Side Chains at a Carrier-Domain Surface: An Antibody Fv Examined Round by Round

The most distinctive residue of this site is a helical serine, which by its sequence context appears to be the conserved serine on which carrier proteins bear their phosphopantetheine arm. The target is a carrier domain-containing protein from Budviciaceae, possibly one domain of a longer chain. The binder is an antibody Fv, with a heavy chain (HC) and a light chain (LC). Every structure and every effect on binding described here is computed; none is measured in an experiment.

Target sequence: MDYLQQSKTILSGCLSVPVDRIEADSTLEGLKPGLDSVTFASIMMEVERRVKKEVPAAEWLDLETAADLARILERHGRE

Starting binder, HC and LC: VH: EVQLQESGPSLVKPSQTLSLTCSVTGDPDSNDEASWIRKFPGNKLEYMGYIYSDGSTEYHPSLKSRISITRDTSKNQHYLQLSSVTTEDTATYYCANKSKGYWGEGTLVTVSA VL: DIVLTQSPATLSVTPGDSVSLSCRASQSVYFFLHWYQQKSHESPRLLIKYVNYLMSGIPSRFSGSGSGTDFTLSINSVETEDFGMYFCQQSYSEHKTFGGGTKLEIK

Predicted complex (target, then binder):
Amino acid sequence: MDYLQQSKTILSGCLSVPVDRIEADSTLEGLKPGLDSVTFASIMMEVERRVKKEVPAAEWLDLETAADLARILERHGRE
Amino acid sequence: EVQLQESGPSLVKPSQTLSLTCSVTGDPDSNDEASWIRKFPGNKLEYMGYIYSDGSTEYHPSLKSRISITRDTSKNQHYLQLSSVTTEDTATYYCANKSKGYWGEGTLVTVSA
Amino acid sequence: DIVLTQSPATLSVTPGDSVSLSCRASQSVYFFLHWYQQKSHESPRLLIKYVNYLMSGIPSRFSGSGSGTDFTLSINSVETEDFGMYFCQQSYSEHKTFGGGTKLEIK
């Protein structure tokens, strides 16, 4: 599975941004200025639903870009 | 809908091993991971440990010398073993799907001579 | 260990009242704080994950707020089915812990 494409799909759904506007270096803040905690939580919930396990907190704290999210998916993904 | 059900003996003697089974039914996406939590008399909750979808485990540090969490994916079952129990291990034991927030009904285990 | 201190221990209210339940952490847990409800004769259920994300099926009268060390669960206009125990839980550290609980009871 293409983890960058999974990242873009998740961000597109959670941020309400067309998937073709998301690049690997797109920041979450840049895609959705004023990103609130509810929206960020929805991204975390969707990733954890897909990987079927809880992702360590430190990885979330370092998350800035679509590529960062793809690395989280790759590290914890088996599908 | 996922459903979790704990089963096992309700009475265990000190120094023995407590063994519980968690049977998971319903949502097939929820069968791969589980946590075990216990509730002591007085409503205090303790997180005991977790088994990830890849079979790796994390245990509460105070329990890691005595605890084992395993699973049989072909039976959709998870297992808790707690060795060398004392009366301080008397509690209601729950299994849970932590990412989706579903818990079993819980089973009271009393450790008594 | 990260200690979560919930207050008050018991909160007695009349249906229709609005209430706030406090959870304080001994060190920052950022936003890795969750709320559970346990009613009599029922299993605990997850109400709110990551401070303020309301789980599916949970009424909108429930809300969460806070960050770092101070967190609040709010219930706007308590209903009779809301009485029971409420626990906070942190997942910031690998050694996850629960608070001691707040009992919400009818006055």

Residues are numbered sequentially along each chain shown. The serine is target Ser37. Around it lies an apolar helical surface that includes Val38, Phe40, Ala41, Met44 and Met45, with Ala57, Trp60 and Leu61 close by. Beside this surface runs a charged stretch: Glu48, Lys52, Lys53 and Glu54. In the starting model the LC covers most of the apolar surface, through Tyr30, Phe31 and Phe32 of CDR-L1, Tyr50, Tyr53 and Met55 of CDR-L2, and Tyr92 of CDR-L3. The HC meets the charged stretch, pairing Asp29 with Lys52, Asp54 with Lys53 and Lys98 with Glu54. Each round below starts from the parent sequence, meaning the best-ranked design at that point.

1. The first round joins two LC mutations, Lys49Phe + Met55Thr. Lys49, a framework residue, lies against target Met45 and forms a salt bridge with Glu48; Met55, in CDR-L2, also rests on Met45. The predicted effect of the pair on binding, judged against the parent sequence, is a reduction, and the parent is kept. Neither new side chain can be placed reliably in the model. A likely reason is the loss of a positive charge facing Glu48 together with a shorter, more polar group near Met45, though the round cannot separate the two.

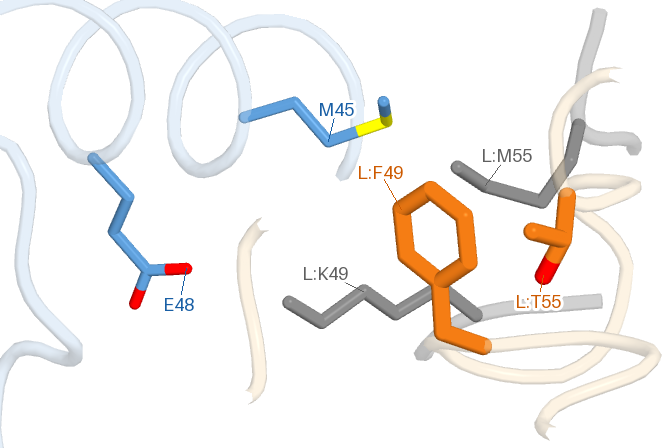
LC Lys49Phe + Met55Thr near target Met45 and Glu48, with the old side chains in gray, the new ones in orange and the target residues in blue. Throughout, dashed lines are the polar contacts of just the one model drawn; the discussion ignores those that don't recur across predictions.

2. The next mutation is LC Tyr53Lys in CDR-L2. Tyr53 lies over target Ala41, Ser42 and Met45. The Tyr53Lys variant of the binder is predicted to lose affinity, so the parent sequence stands. The model gives no dependable position for the lysine. The inference is that a charged, flexible chain is a poor substitute for an aromatic ring on a largely apolar patch.

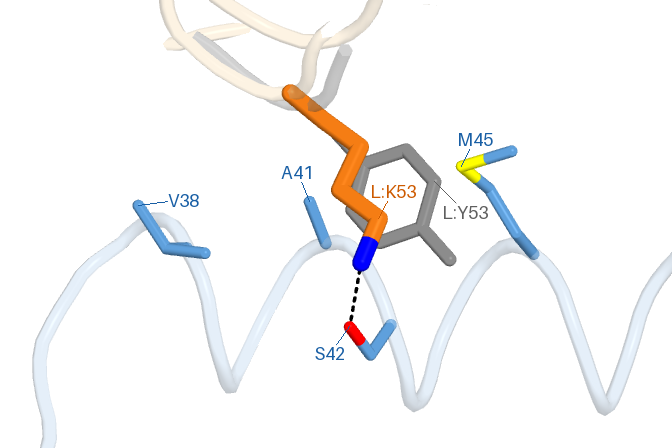
LC Tyr53Lys beside target Val38, Ala41, Ser42 and Met45.

3. Attention moves to CDR-H1 and HC Asp29Glu. Asp29 lies along target Lys52 and forms a salt bridge with it. Predicted effect on affinity, Asp29Glu: none expected, and the parent sequence is retained. Glu29 keeps both the packing and the salt bridge with Lys52. Since the two acids carry the same charge and differ by one methylene, the result probably means that the charge matters more here than the exact length.

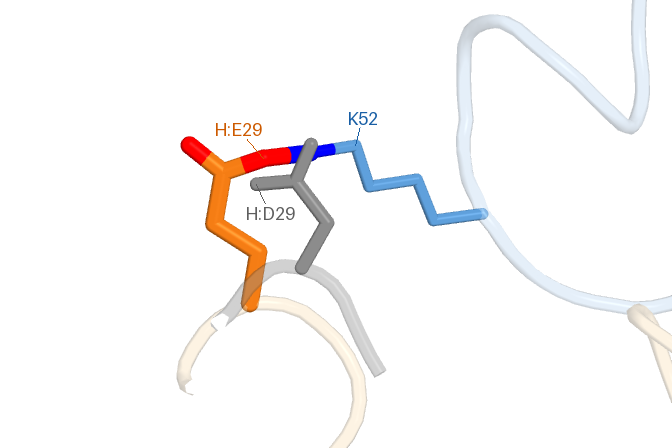
HC Asp29Glu at target Lys52, with the old binder laid onto the new pose.

4. LC Phe32Val alters CDR-L1. Phe32 sits against target Ala57, Trp60 and Leu61, at the apolar end of the site. Honestly, the Phe32Val mutant looks like a step backward in the prediction, and it is not carried forward. Valine's placement is uncertain. It is apolar like phenylalanine but much smaller and not aromatic, so it probably cannot cover the same three residues.

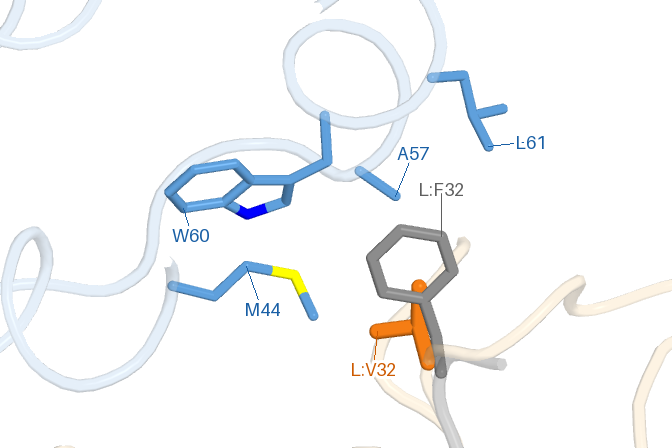
LC Phe32Val near target Met44, Ala57, Trp60 and Leu61.

5. LC position 53 returns with Tyr53His. The parent residue is still the tyrosine that covers target Ala41, Ser42 and Met45. The predicted effect of Tyr53His on binding, judged against the parent sequence, is a reduction, and tyrosine stays. The model does not settle on a position for the histidine. Histidine keeps an aromatic ring, but a smaller and more polar one, which likely suits the alanine and methionine less well.

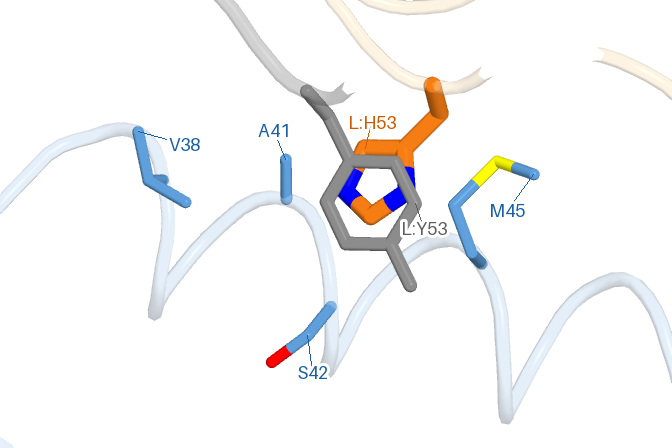
LC Tyr53His beside target Val38, Ala41, Ser42 and Met45.

6. HC Ser53Thr lies in CDR-H2. Ser53 makes only slight contact with target Val51, Lys52 and Lys53. The Ser53Thr variant of the binder is predicted to keep its affinity, and the parent sequence is unchanged. Thr53 grazes Lys52 alone. The added methyl group is small and the hydroxyl is retained, so a minor effect at a lightly used position is unsurprising.

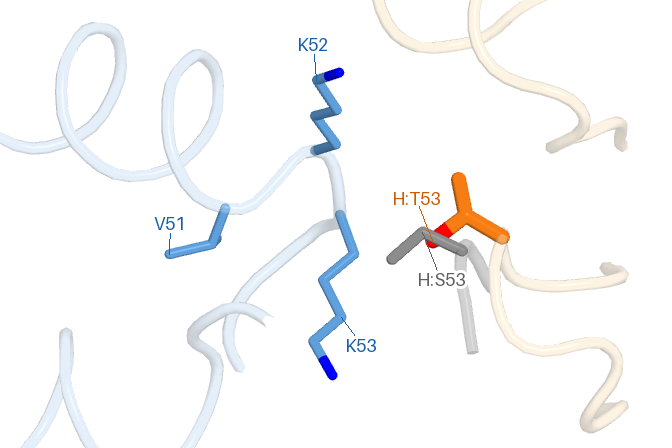
HC Ser53Thr near target Val51, Lys52 and Lys53.

7. Two CDR1 mutations come together: HC Glu33Tyr + LC Phe31Tyr. HC Glu33 has a marginal contact with target Lys52, whereas LC Phe31 is well packed against Phe40, Met44 and Leu61. Predicted effect on affinity, Glu33Tyr + Phe31Tyr: none expected, and the parent sequence remains. HC Tyr33 holds no lasting contact with the target, while LC Tyr31 covers the same three residues as before. The likely reading is that an aromatic ring at LC 31 accepts an added hydroxyl, although opposing effects within the pair cannot be excluded.

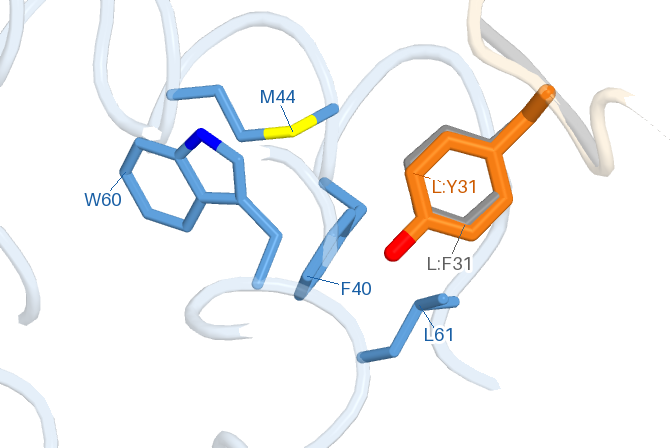
LC Phe31Tyr, one of the two mutations in this round, near target Phe40, Met44, Trp60 and Leu61.

8. HC Ser99Ala is a small change in CDR-H3. Ser99 only grazes target Met45. Honestly, the Ser99Ala mutant looks like a large improvement in the prediction, and it becomes the parent sequence. Ala99 itself has no lasting contact with the target. Elsewhere, LC Ser91 gains a hydrogen bond to Glu54 and LC Tyr92 no longer rests on Ala57. These modest changes do not account for so large a gain, and its cause stays open.

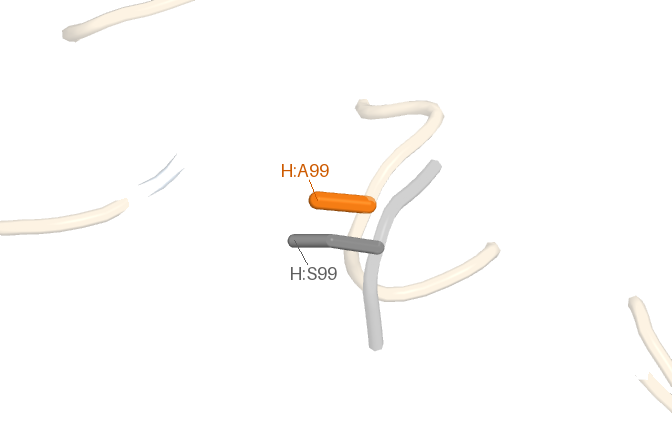
HC Ser99Ala, where no target residue is close enough to be drawn.

9. The following round pairs HC Glu33Asp + LC Phe31Ile. In the new parent, HC Glu33 lightly touches target Lys52 and Lys53, and LC Phe31 still covers Phe40, Met44 and Leu61. The predicted effect of the pair on binding, judged against the parent sequence, is an improvement, and both mutations are carried forward. Asp33 makes slight contact with Lys52, Lys53 and Glu54; Ile31 keeps Phe40 and Met44 but gives up Leu61. LC Lys49 gains a salt bridge with Glu54, while the hydrogen bond from LC Ser91 disappears. The added charge pairing may help, but neither mutation can be credited alone.

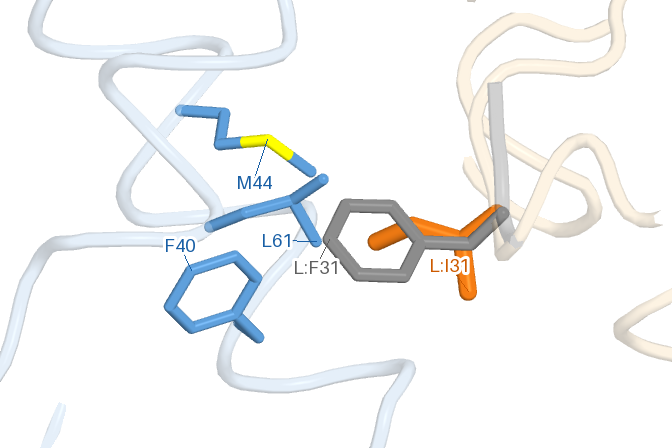
LC Phe31Ile, one of the two mutations in this round, near target Phe40, Met44 and Leu61.

10. The same two positions change again, as HC Asp33Leu + LC Ile31Leu. Asp33 has its slight contacts with target Lys52, Lys53 and Glu54, and Ile31 rests on Phe40 and Met44. The Asp33Leu + Ile31Leu variant of the binder is predicted to lose affinity, and by a large margin, so the parent sequence stays. HC Leu33 now only brushes Glu54, LC Leu31 keeps both of its partners, and the salt bridge between LC Lys49 and Glu54 is gone. An apolar side chain in a charged neighborhood is one plausible cause, but the pair does not isolate it.

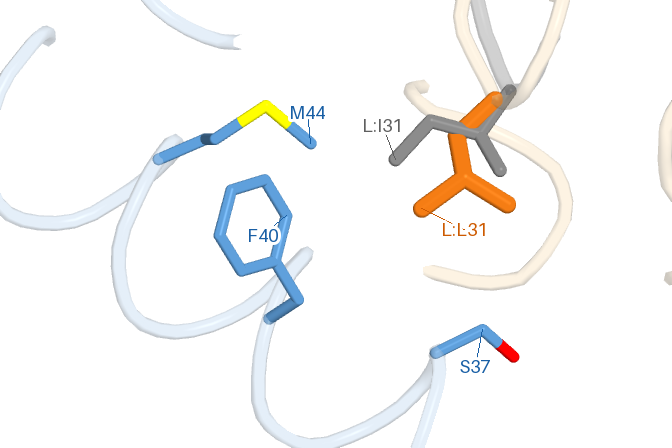
LC Ile31Leu, one of the two mutations in this round, near target Ser37, Phe40 and Met44.

11. LC Phe32Asp places an acid in CDR-L1. As before, Phe32 covers target Ala57, Trp60 and Leu61. Predicted effect on affinity, Phe32Asp: strongly detrimental, and phenylalanine is kept. The aspartate has no well-defined position in the model. A small charged group is most likely a poor match for three apolar neighbors.

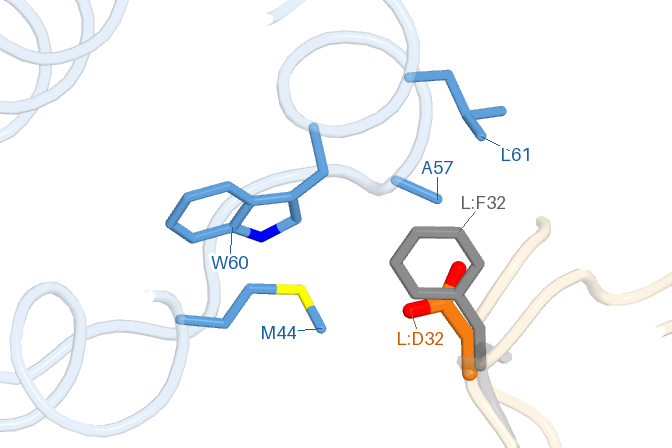
LC Phe32Asp near target Met44, Ala57, Trp60 and Leu61, with the variant laid onto the earlier design's pose.

12. LC Tyr50Ile tests the center of CDR-L2. Tyr50 rests on target Met44, Met45 and Glu48 and also forms a hydrogen bond to Glu48. Honestly, the Tyr50Ile mutant looks like a large step backward in the prediction, and the parent sequence is unchanged. Ile50 reaches only Ala41 and Met44. The contact of LC Ile31 with Met44 and the salt bridge of LC Lys49 with Glu54 are lost as well. Isoleucine cannot make a side-chain hydrogen bond, so losing the link to Glu48 probably contributes.

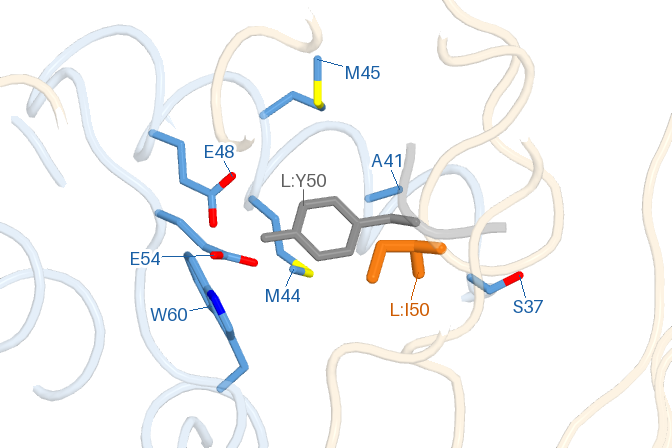
LC Tyr50Ile near target Ser37, Ala41, Met44, Met45, Glu48, Glu54 and Trp60.

13. Two further LC mutations are combined, Asn52Thr + Tyr92Leu. Asn52, in CDR-L2, forms a hydrogen bond to target Ser37 and rests on Val38; Tyr92, in CDR-L3, lies against Leu61. The predicted effect of the pair on binding, judged against the parent sequence, is an improvement, and both enter the parent. Thr52 keeps Val38 without the hydrogen bond to Ser37, and Leu92 lightly touches Ala57 and Leu61. LC Ile31 gains Ser37 but leaves Phe40, LC Tyr53 leaves Ala41, and the salt bridge of HC Lys98 with Glu54 is lost. On balance the contacts do not explain the gain.

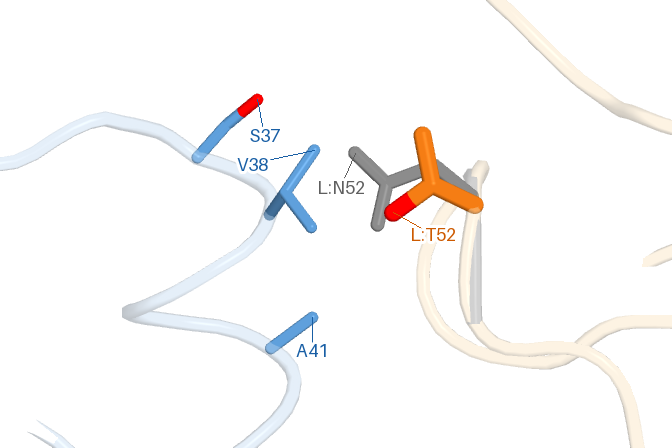
LC Asn52Thr, one of the two mutations in this round, near target Ser37, Val38 and Ala41.

14. Both CDR-L2 tyrosines change in LC Tyr50Trp + Tyr53Met. Tyr50 lies against target Ala41, Met44, Met45 and Glu48, with its hydrogen bond to Glu48; Tyr53 covers Ser42 and Met45. The Tyr50Trp + Tyr53Met variant of the binder is predicted to lose affinity, and the parent sequence stands. Trp50 retains all four packing partners but not the hydrogen bond, and Met53 covers Ala41, Ser42 and Met45. LC Lys96 gains a salt bridge with Glu54, while packing is lost between HC Asp29 and Lys52, LC Lys49 and Met45, and LC Thr52 and Val38. The missing hydrogen bond is a reasonable suspect, though the two mutations are not separated.

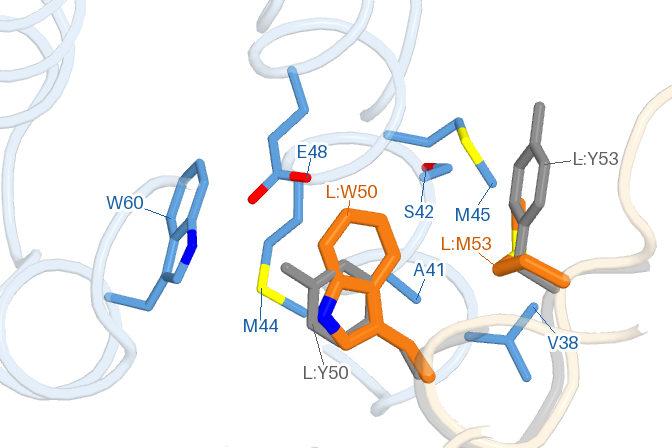
LC Tyr50Trp + Tyr53Met near target Val38, Ala41, Ser42, Met44, Met45, Glu48 and Trp60.

15. Leucine enters both chains in HC Ala99Leu + LC Phe32Leu. Ala99 now rests on target Lys53, and Phe32 covers Met44, Ala57, Trp60 and Leu61. Predicted effect on affinity, Ala99Leu + Phe32Leu: detrimental, and neither mutation is kept. HC Leu99 spreads over Glu48, Lys52 and Lys53, whereas LC Leu32 holds only Ala57. LC Ile31 exchanges Ser37 for Ala41, and HC Asp33 no longer lies against Lys53. The shrinking apolar contact at LC 32 is the likelier cause, but the pairing leaves this unproven.

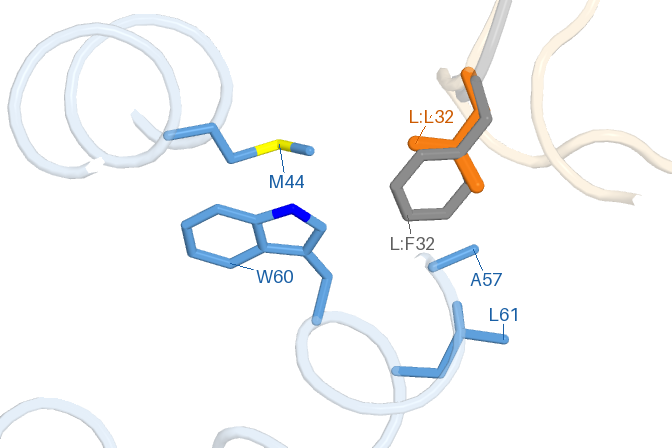
LC Phe32Leu, one of the two mutations in this round, near target Met44, Ala57, Trp60 and Leu61.

16. HC Lys98Arg exchanges one positive side chain for another in CDR-H3. Lys98 has only a light contact with target Glu54. Honestly, the Lys98Arg mutant looks like an improvement in the prediction, and it is carried forward. Arg98 lies against Glu54 and forms a salt bridge with it. In CDR-H1, the side chain of HC Asn31 gains hydrogen bonds to the backbone of Val51 and His76 and rests on Arg78, while HC Asp33 loses its packing on Lys53. The firmer charge pairing with Glu54 offers a plausible reason.

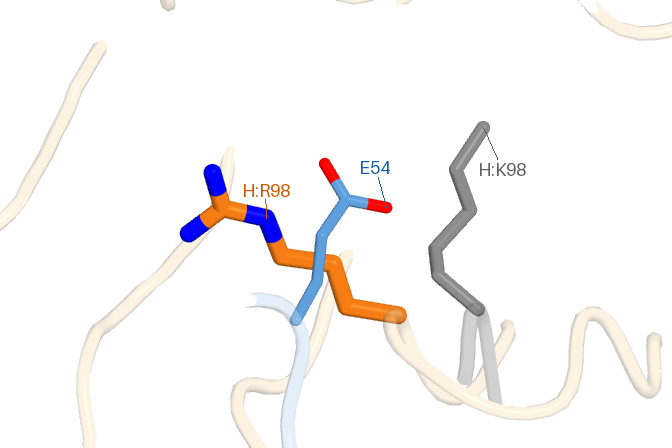
HC Lys98Arg near target Glu54.

17. This round joins HC Ser53His + LC Tyr53Gly, at the same number in different chains. HC Ser53 now has a hydrogen bond to target Lys53, and LC Tyr53 rests on Ser42 and Met45. The predicted effect of the pair on binding, judged against the parent sequence, is a reduction, and the parent is retained. HC His53 keeps the hydrogen bond and adds packing on Lys53, but LC Gly53 only skims Met45. The hydrogen bonds of HC Asn31 to Val51 and His76 and its contact with Arg78 also vanish. Glycine has no side chain with which to cover the patch, which probably hurts, although the histidine may contribute.

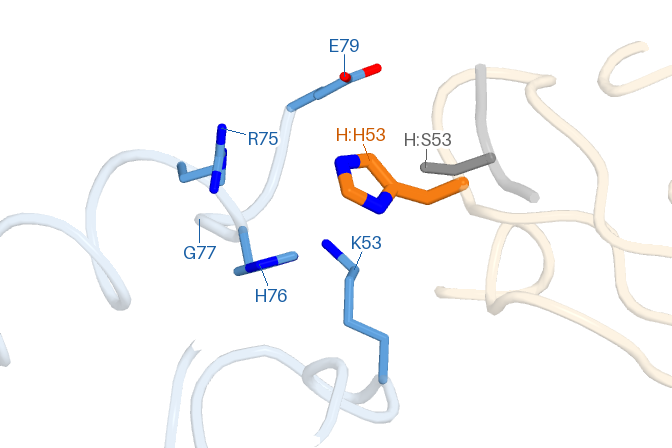
HC Ser53His, one of the two mutations in this round, near target Lys53, Arg75, His76, Gly77 and Glu79.

The best design overall is therefore the parent left by round 16. It differs from the start by HC Glu33Asp, Lys98Arg and Ser99Ala and by LC Phe31Ile, Asn52Thr and Tyr92Leu, and it is predicted to bind far better than the starting sequence.

Final binder, HC and LC: VH: EVQLQESGPSLVKPSQTLSLTCSVTGDPDSNDDASWIRKFPGNKLEYMGYIYSDGSTEYHPSLKSRISITRDTSKNQHYLQLSSVTTEDTATYYCANRAKGYWGEGTLVTVSA VL: DIVLTQSPATLSVTPGDSVSLSCRASQSVYIFLHWYQQKSHESPRLLIKYVTYLMSGIPSRFSGSGSGTDFTLSINSVETEDFGMYFCQQSLSEHKTFGGGTKLEIK

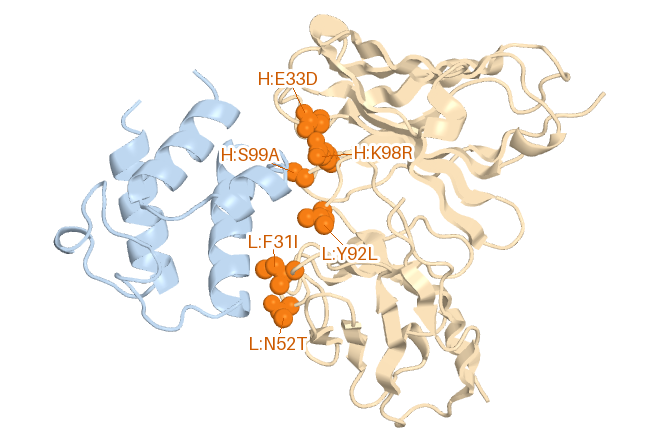
The whole final complex, with the target in pale blue, the binder in pale orange and the side chains that differ from the start as orange spheres.

What this target wants from a binder, as far as the predictions show, is an aromatic LC surface flanked by well-placed charges. At LC 32 they favor phenylalanine over target Ala57, Trp60 and Leu61: valine and aspartate both lose, and leucine appears in a losing pair. At LC 50 they favor tyrosine, which combines packing on the methionines with a hydrogen bond to Glu48; isoleucine fails badly, and tryptophan falls within a losing pair. LC 53 also favors tyrosine, since lysine and histidine lose alone, and methionine and glycine lose in company. LC 31 is more permissive. Tyrosine is tolerated there and isoleucine belongs to an improving pair, while leucine sits in a pair that fares far worse.

The charged stretch asks for complementary partners. An acid at HC 29 suits target Lys52, with aspartate and glutamate about equal. Arginine at HC 98 is favored over lysine opposite Glu54. Lysine at LC 49 can pair with Glu48 and Glu54, and replacing it, together with LC Met55, is unfavorable. HC 33 carries aspartate in the final design, but the need for an acid is uncertain: tyrosine was neutral in one pair, and leucine was harmful in another.

Alanine is strongly favored over serine at HC 99, for reasons the contacts do not reveal, and leucine there is suspect only as part of a pair. HC 53 accepts serine or threonine. Threonine at LC 52 and leucine at LC 92 are favored together, not proven separately. Above all, the predictions advise against placing charged or undersized side chains where LC Phe32 and Tyr53 cover the apolar surface, and against giving up the hydrogen bond of LC Tyr50 for packing alone.